# Designing a nanobody against Erythrobacter TonB

The target, the energy transducer TonB from Erythrobacter sp. EC-HK427, poses a mixed chemical problem. The site combines nonpolar side chains on short helices, an exposed strand edge and scattered charges, so a binder must bury hydrophobic surface while satisfying the polar groups beside it. All structures and binding outcomes here are computed, and none comes from an assay.

Target sequence: MASPLDTQSLATRIIGSYPSQAMRAGQEGTVGVQVTISTTGSVTRCVVTSSSGYPILDAAACDVMERHAVFAPARNRAGDPVEGLFSTSVTYALD

Starting nanobody: QVQLQESGGGLVQPGGSLTLSCAASGYIFGISAIGWFRQAPGKENEGVAAINWFDGSTTYADSVKGRFTISRDNAKDTVYLRMNSLKPEDTAIYYCASARVWLGDPSARKYWGQGTQVTVSS

In silico complex, binder last:
């Protein structure tokens, strides 16, 4: 199973991903995403599995994962890196 | 938990100016952006301006473009809304709110401050 290599760095990058248009419009919500992780640990695809209800937030969540997330690749029983999946959510909140 | 404190409201004549302050304290590393919102009597809450905490990009409601400026003082963890050329239509309670983003499910609840009253009248 692929796993994040640097969860603190990813968390920091995600903090900066709130689109200012969405904030000004009062939009908030949680985006469920699933990413495909290459054998080298990079994100090659991101799909929204649960929409926040706002396309701007949905797009922002996948954009930040594609641009900034780094993973340890999944490995088979022999220890070889293989393509893997990782599911998480990104929450945007106003408070 | 981040805490936000609004200040700077008051009574001003049409055409006048005010600057509102939103001071952030507590856990400020969770802030993605700060926004100003307003609610006039009998009207729905309206987003006025927002500033991204990291890159400083700004956005404004059409009704205030050219008159209002949002800015941030990094040294004080304070966001300002400079309001020029004020009109009676700008009369409202003004609130600031933090925008936060994190990995994982929703945490507790949205928290809005008390707001600061801005009245524009002759």
């Amino acid at each position: 199973m692929a796993s994040p290599l640097d969860t603190q760095s990813l968390a920091t990058r995600i903090i900066g991903s709130y689109p200012s248009q969405a904030m000004r419009a009062g939009q908030e919500g949680t985006v469920g995403v699933q990413v495909t992780i290459s054998t080298t640990g990079s994100v090659t695809r991101c799909v929204v599995t649960s929409s926040s209800g706002y396309p701007i937030l949905d797009a922002a969540a996948c954009d930040v994962m594609e641009r900034h997330a780094v993973f340890a690749p999944a490995r088979n029983r022999a220890g070889d890196p293989v393509e893997g999946l990782f599911s998480t959510s990104v929450t945007y909140a106003l408070d | 938990q981040v805490q936000l404190q609004e200040s700077g409201g008051g009574l001003v004549q049409p055409g006048g100016s005010l600057t509102l302050s939103c001071a952030a304290s507590g856990y400020i590393f969770g802030i993605s952006a700060i926004g100003w919102f307003r609610q006039a009597p009998g009207k729905e809450n309206e987003g006025v301006a927002a500033i991204n905490w990291f890159d400083g990009s700004t956005t404004y409601a059409d009704s205030v473009k050219g008159r209002f400026t949002i800015s941030r003082d990094n040294a004080k963890d304070t966001v300002y809304l400079r309001m020029n050329s004020l009109k009676p239509e700008d009369t409202a309670i003004y609130y600031c709110a933090s925008a936060r983003v994190w990995l994982g499910d929703p945490s507790a609840r949205k928290y809005w401050g008390q707001g600061t009253q801005v009245t524009v009248s002759s």

Numbering runs sequentially along each chain. Each mutant is made from, and compared with, the template, meaning the best design so far.

## 1. Leu103Pro + Gly104Ala

Leu103Pro + Gly104Ala is predicted to reduce affinity sharply. In the template's CDR3, Leu103 rests against target Leu10 and Ile14, while the Gly104 backbone hydrogen-bonds to target Ser89 and Thr91. The mutant cannot be placed reliably. Proline restricts the backbone and alanine adds a methyl group, so either could disturb this strand pairing.

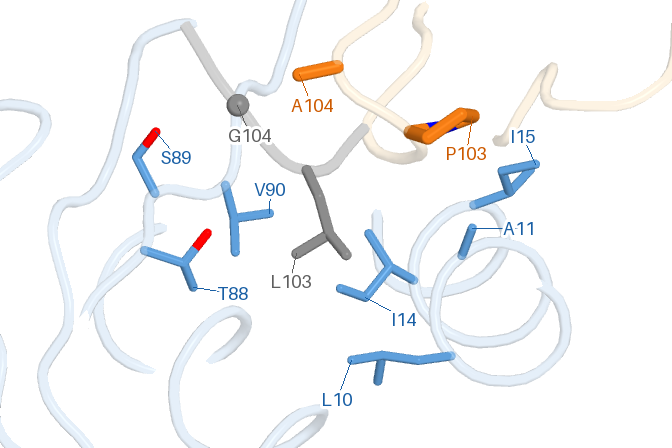
Leu103Pro + Gly104Ala is laid onto the template's pose near target Leu10, Ile14 and Ser89, with old side chains gray, new ones orange and target residues blue. In every panel, a dashed line is a polar contact in that particular model; a bond that most other predictions lack is treated as absent in the text.

## 2. Val101Leu

For Val101Leu, the binding prediction is much weaker than the template's. CDR3 Val101 nestles among target Ile14, Ile15, Tyr18 and Tyr92, and leucine gives no dependable pose. Both residues are hydrophobic, which suggests that shape matters here.

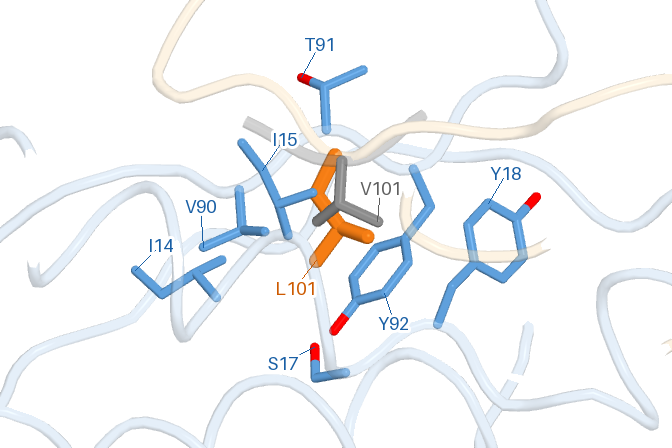
Val101Leu is shown with target Ile14, Ile15, Tyr18 and Tyr92.

## 3. Ala99Gln

In the Ala99Gln mutant, the modelled association is far weaker. The methyl of CDR3 Ala99 lies against target Tyr18 and Met23. Glutamine, which leaves the complex uncertain, probably brings too much length and polarity to this nonpolar spot.

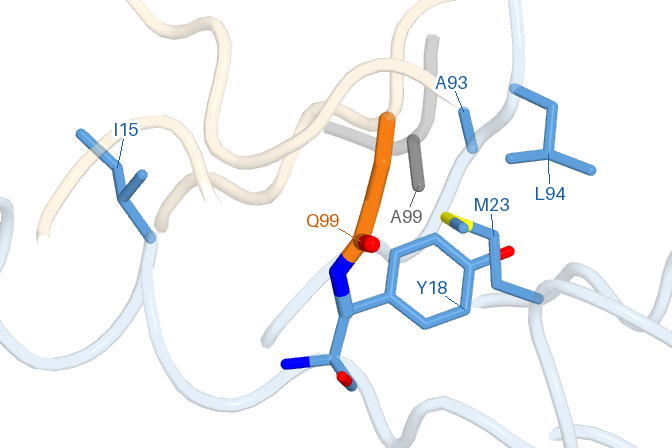
Ala99Gln is shown with target Tyr18 and Met23.

## 4. Val101Tyr

Computationally, the binder carrying Val101Tyr binds very unfavorably compared with the template. No convincing pose emerges. The space that valine fills between the target's isoleucines and tyrosines seems unable to accept an aromatic ring.

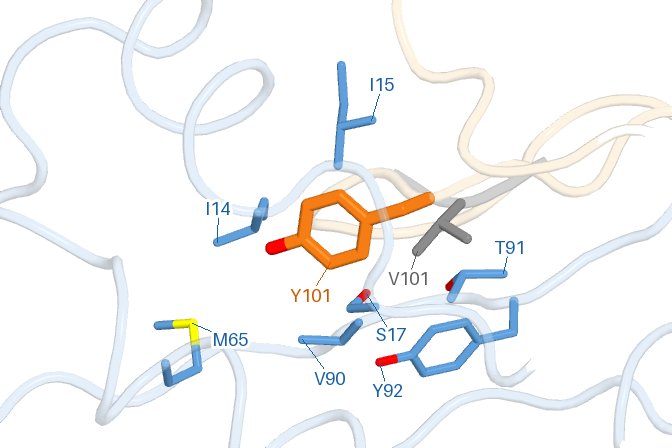
Val101Tyr is shown with target Ile14, Ile15, Met65 and Tyr92.

## 5. Gly104Ala

Gly104Ala alone is expected to lower affinity, and the binding mode becomes unclear. Glycine's hydrogen bonds to target Ser89 and Thr91 use only its backbone, so a side chain may crowd the strand or disfavor the required backbone angles. The loss is smaller than in mutant 1, implying that proline adds its own penalty.

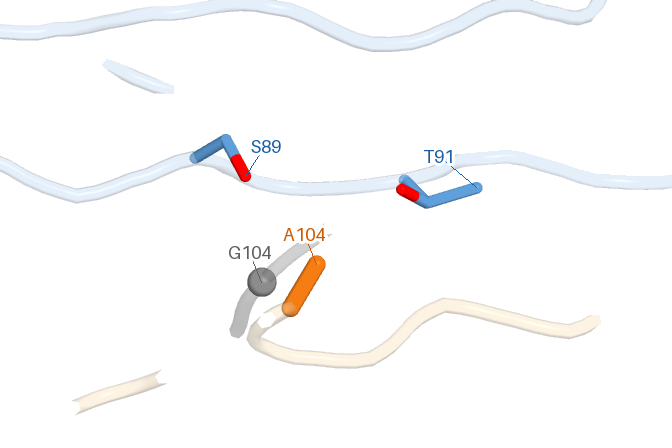
Gly104Ala is shown with target Ser89 and Thr91.

## 6. Phe29Trp + Val101Ile

Phe29Trp + Val101Ile is predicted to reduce affinity greatly. CDR1 Phe29 only grazes target Ile15, whereas Val101 is surrounded by target side chains. Isoleucine keeps valine's branching and adds one carbon, yet the mutant finds no settled position. An overfilled pocket is plausible, but tryptophan may also be responsible.

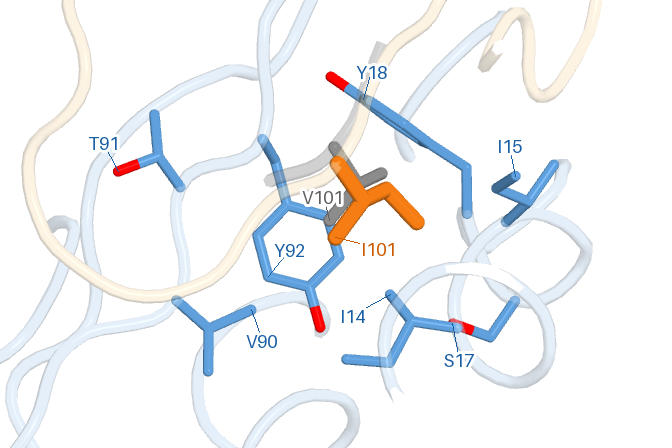
Val101Ile is shown with target Ile14, Ile15, Tyr18 and Tyr92.

## 7. Ala99Ser

With Ala99Ser, predicted binding is severely weakened, and no trustworthy complex forms. Serine is close to alanine in size, so polarity is the likelier cause: a hydroxyl against target Tyr18 and Met23 may give up water without gaining a partner.

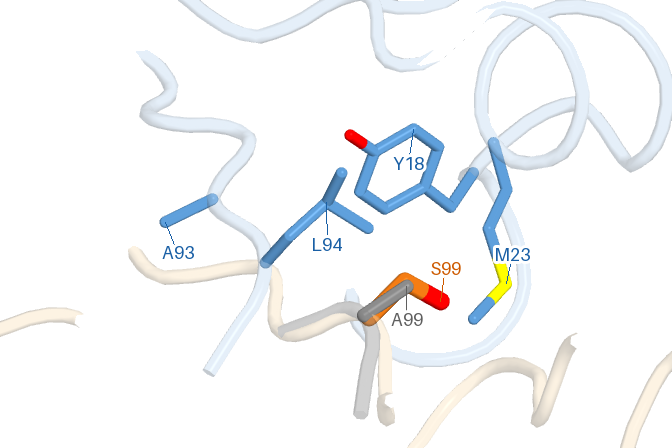
Ala99Ser is shown with target Tyr18 and Met23.

## 8. Trp102Phe + Lys110Asp

The Trp102Phe + Lys110Asp mutant is modelled to bind more weakly than the template. Both positions lie in CDR3. Trp102 pairs its backbone with target Thr91 and covers Thr91 and Ala93. Lys110 forms a salt bridge with target Glu28 and touches Leu94 and Asp95. The mutant's pose is unresolved; a smaller ring, a negative charge near two target carboxylates, or both could explain the loss.

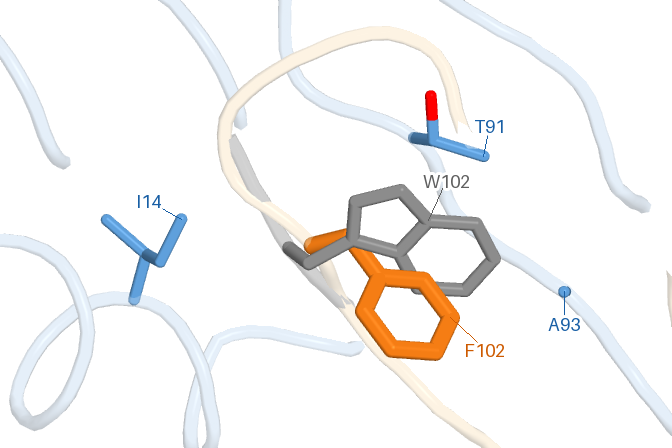
Trp102Phe is shown with target Ile14, Thr91 and Ala93.

## 9. Ala99Thr + Tyr111Lys

The binder carrying Ala99Thr + Tyr111Lys compares unfavorably with the template in computed binding and lacks a reliable pose. Threonine again brings a polar group to the position facing target Tyr18 and Met23. CDR3 Tyr111 only brushes target Asp95. The loss is milder than with serine at 99, but the roles of the two substitutions cannot be separated.

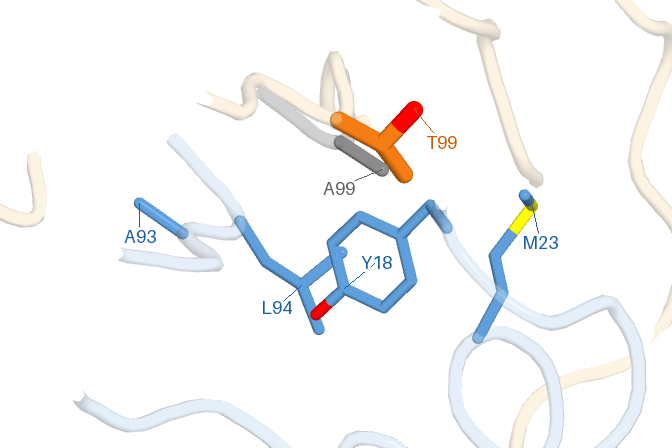
Ala99Thr is shown with target Tyr18 and Met23.

## 10. Leu103Ile + Gly104Ala

Leu103Ile + Gly104Ala is expected to lower affinity. The model cannot establish whether isoleucine keeps leucine's contacts with target Leu10 and Ile14. Gly104Ala alone gives a broadly similar loss, so this says little against isoleucine.

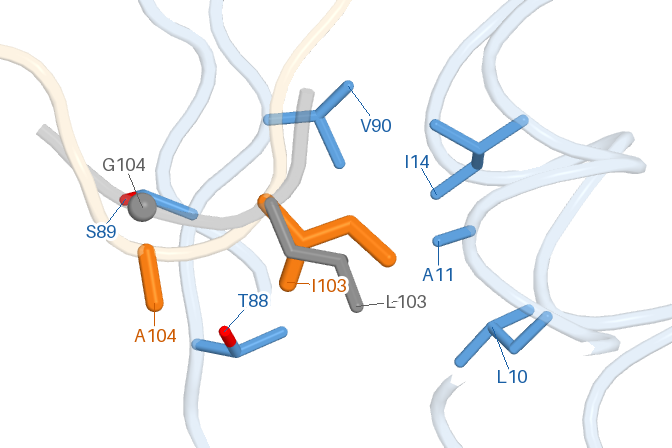
Leu103Ile + Gly104Ala is shown with target Leu10, Ile14 and Ser89.

## 11. Val101Gly

Val101Gly is predicted to reduce affinity steeply, leaving no credible pose. Glycine removes the side chain that meets the target's isoleucines and tyrosines, and may loosen the loop. With larger residues also faring badly, the pocket appears closely matched to valine.

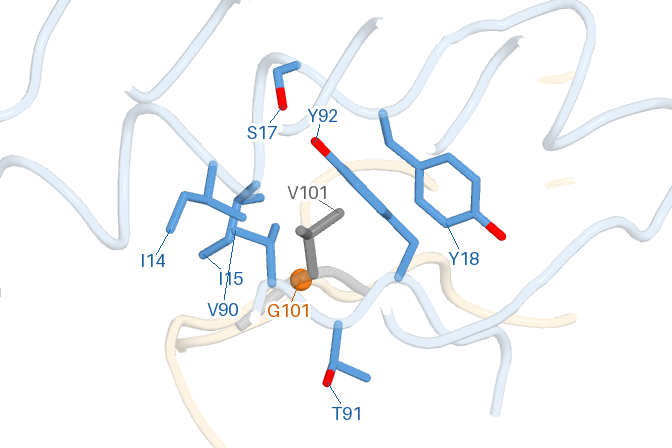
Val101Gly is shown with target Ile14, Ile15, Tyr18 and Tyr92.

## 12. Ile28Thr + Asp105Ser

For Ile28Thr + Asp105Ser, the binding prediction improves, and this mutant becomes the template. Position 28 in CDR1 has no lasting target contact as either residue. Position 105 in CDR3 skims target Ser89 and Thr91 before and after. Elsewhere, framework Phe37 gains contact with target Met23, while the binder's Lys110 loses its salt bridge to target Glu28. Removing a charge beside the paired strand may ease desolvation, but neither substitution can be credited alone.

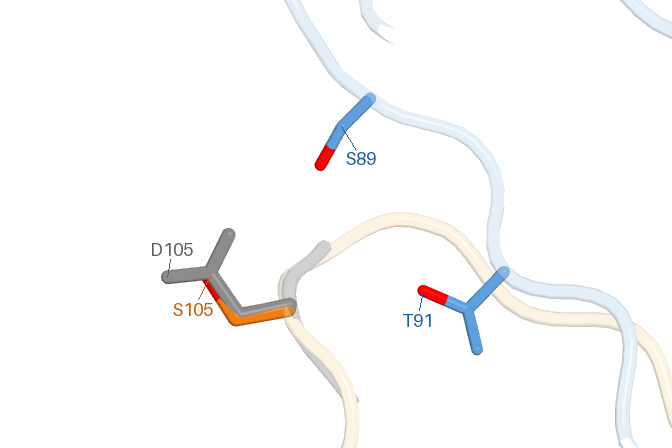
Asp105Ser is shown with target Ser89 and Thr91.

## 13. Gly104Ile

In the Gly104Ile mutant, the modelled association is far weaker than in the new template. Isoleucine keeps the backbone pairing with target Ser89, but the hydrogen bond to Thr91 gives way to one with Thr88. The binder's Pro106 leaves target Thr30, and its Gly47 loses a backbone bond to target Arg24. Gains elsewhere, including a bond from binder Ser32 to target Tyr18, do not compensate. As with alanine, a side chain here seems to disturb the fit along the strand.

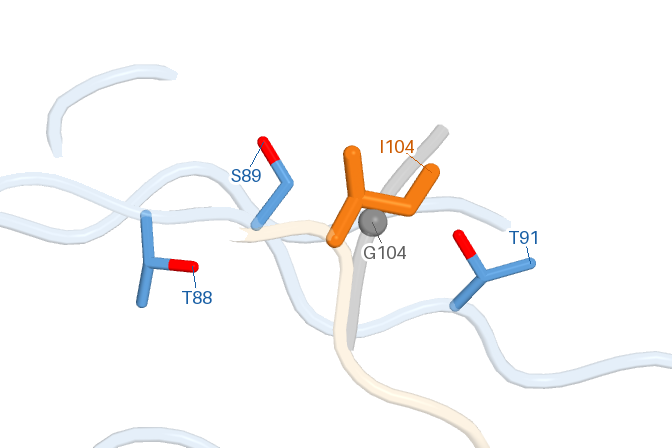
Gly104Ile is shown with target Thr88, Ser89 and Thr91.

## 14. Tyr111His

Computationally, the binder carrying Tyr111His binds more favorably than the template, and the substitution is carried forward. Neither the template's tyrosine nor the smaller, more polar histidine touches the target consistently. The contacts do not explain the gain, which may arise indirectly at the base of CDR3.

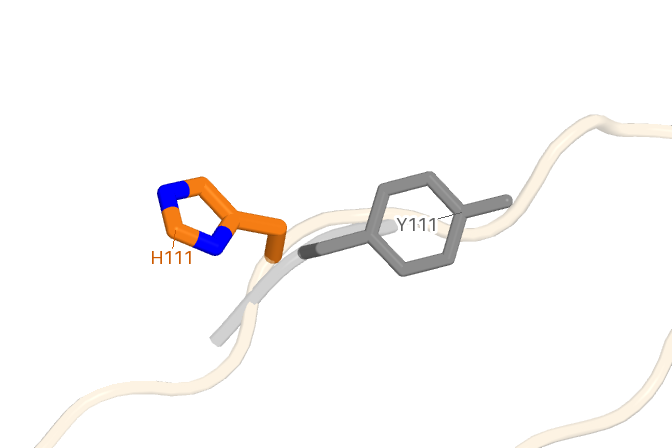
Tyr111His is shown with no target residue close enough to be drawn.

## 15. Val101Tyr + Trp102Leu

Val101Tyr + Trp102Leu is expected to lower affinity drastically, and the pose is indeterminate. Leucine replaces the broad ring that covers target Thr91 and Ala93, while tyrosine probably overfills the valine pocket. Val101Tyr alone causes a large loss in the starting design, so leucine's share is unknown.

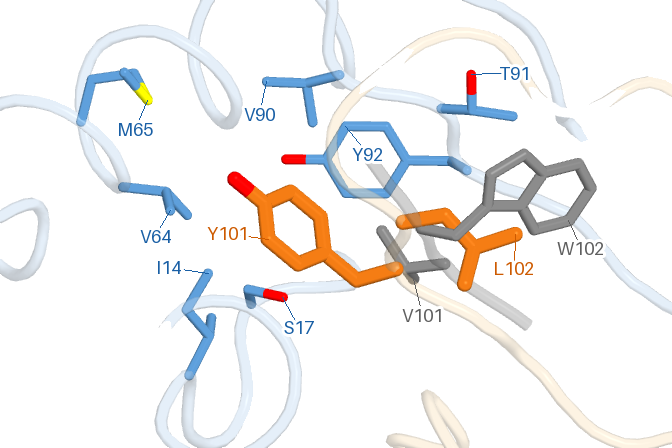
Val101Tyr + Trp102Leu is shown with target Ile14, Thr91 and Tyr92.

## 16. Thr59Asn

Thr59Asn is predicted to enhance affinity, and the substitution is kept. CDR2 Thr59 touches target Ser20 and hydrogen-bonds to Arg24. Asparagine retains both interactions and also lies against Gln21 and Arg24, so its longer amide appears to suit this polar helix face. Binder Ser32 gains a hydrogen bond and contact with target Tyr18, and Phe37 reaches target Gly26. In exchange, the binder gives up hydrogen bonds from Gly47 to target Arg24 and from Trp112 to target Leu94, along with Val101's contact with target Ile15.

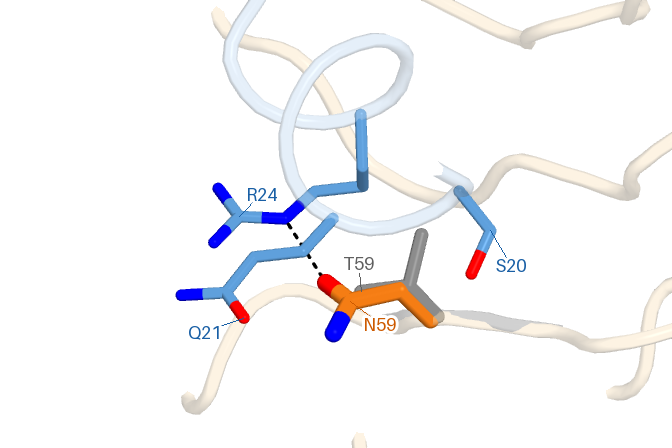
Thr59Asn is shown with target Ser20, Gln21 and Arg24, with the old binder laid onto the new pose.

## The resulting design

The best design carries Ile28Thr + Thr59Asn + Asp105Ser + Tyr111His. It is predicted to bind far better than the starting nanobody, with a confidently modelled interface.

Final sequence: QVQLQESGGGLVQPGGSLTLSCAASGYTFGISAIGWFRQAPGKENEGVAAINWFDGSTNYADSVKGRFTISRDNAKDTVYLRMNSLKPEDTAIYYCASARVWLGSPSARKHWGQGTQVTVSS

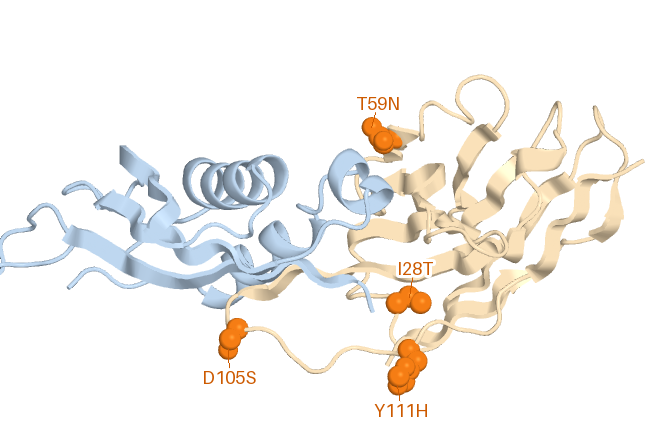
The whole final complex is shown with the target pale blue, the binder pale orange and side chains that differ from the start as orange spheres.

## What the target asks of a binder

The predictions favor a CDR3 that runs along the target's strand, with binder residues 98, 100, 102 and 104 pairing their backbones with target Asp95, Ala93, Thr91 and Ser89. Two side chains between them look especially constrained: a small, nonpolar alanine at 99 against target Tyr18 and Met23, and valine at 101 among target Ile14, Tyr18 and Tyr92. Position 104 favors glycine. Aromatic Trp102 and aliphatic Leu103 supply further hydrophobic contact, though neither is varied alone, and Arg100 offers a positive charge to target Asp95.

The modelled gains come from around this core: an amide at binder position 59 facing target Ser20, Gln21 and Arg24, histidine at 111, and Thr28 together with Ser105. The predictions argue against larger or polar residues at 99, either enlarging or removing the side chain at 101, proline at 103, and side chains at 104.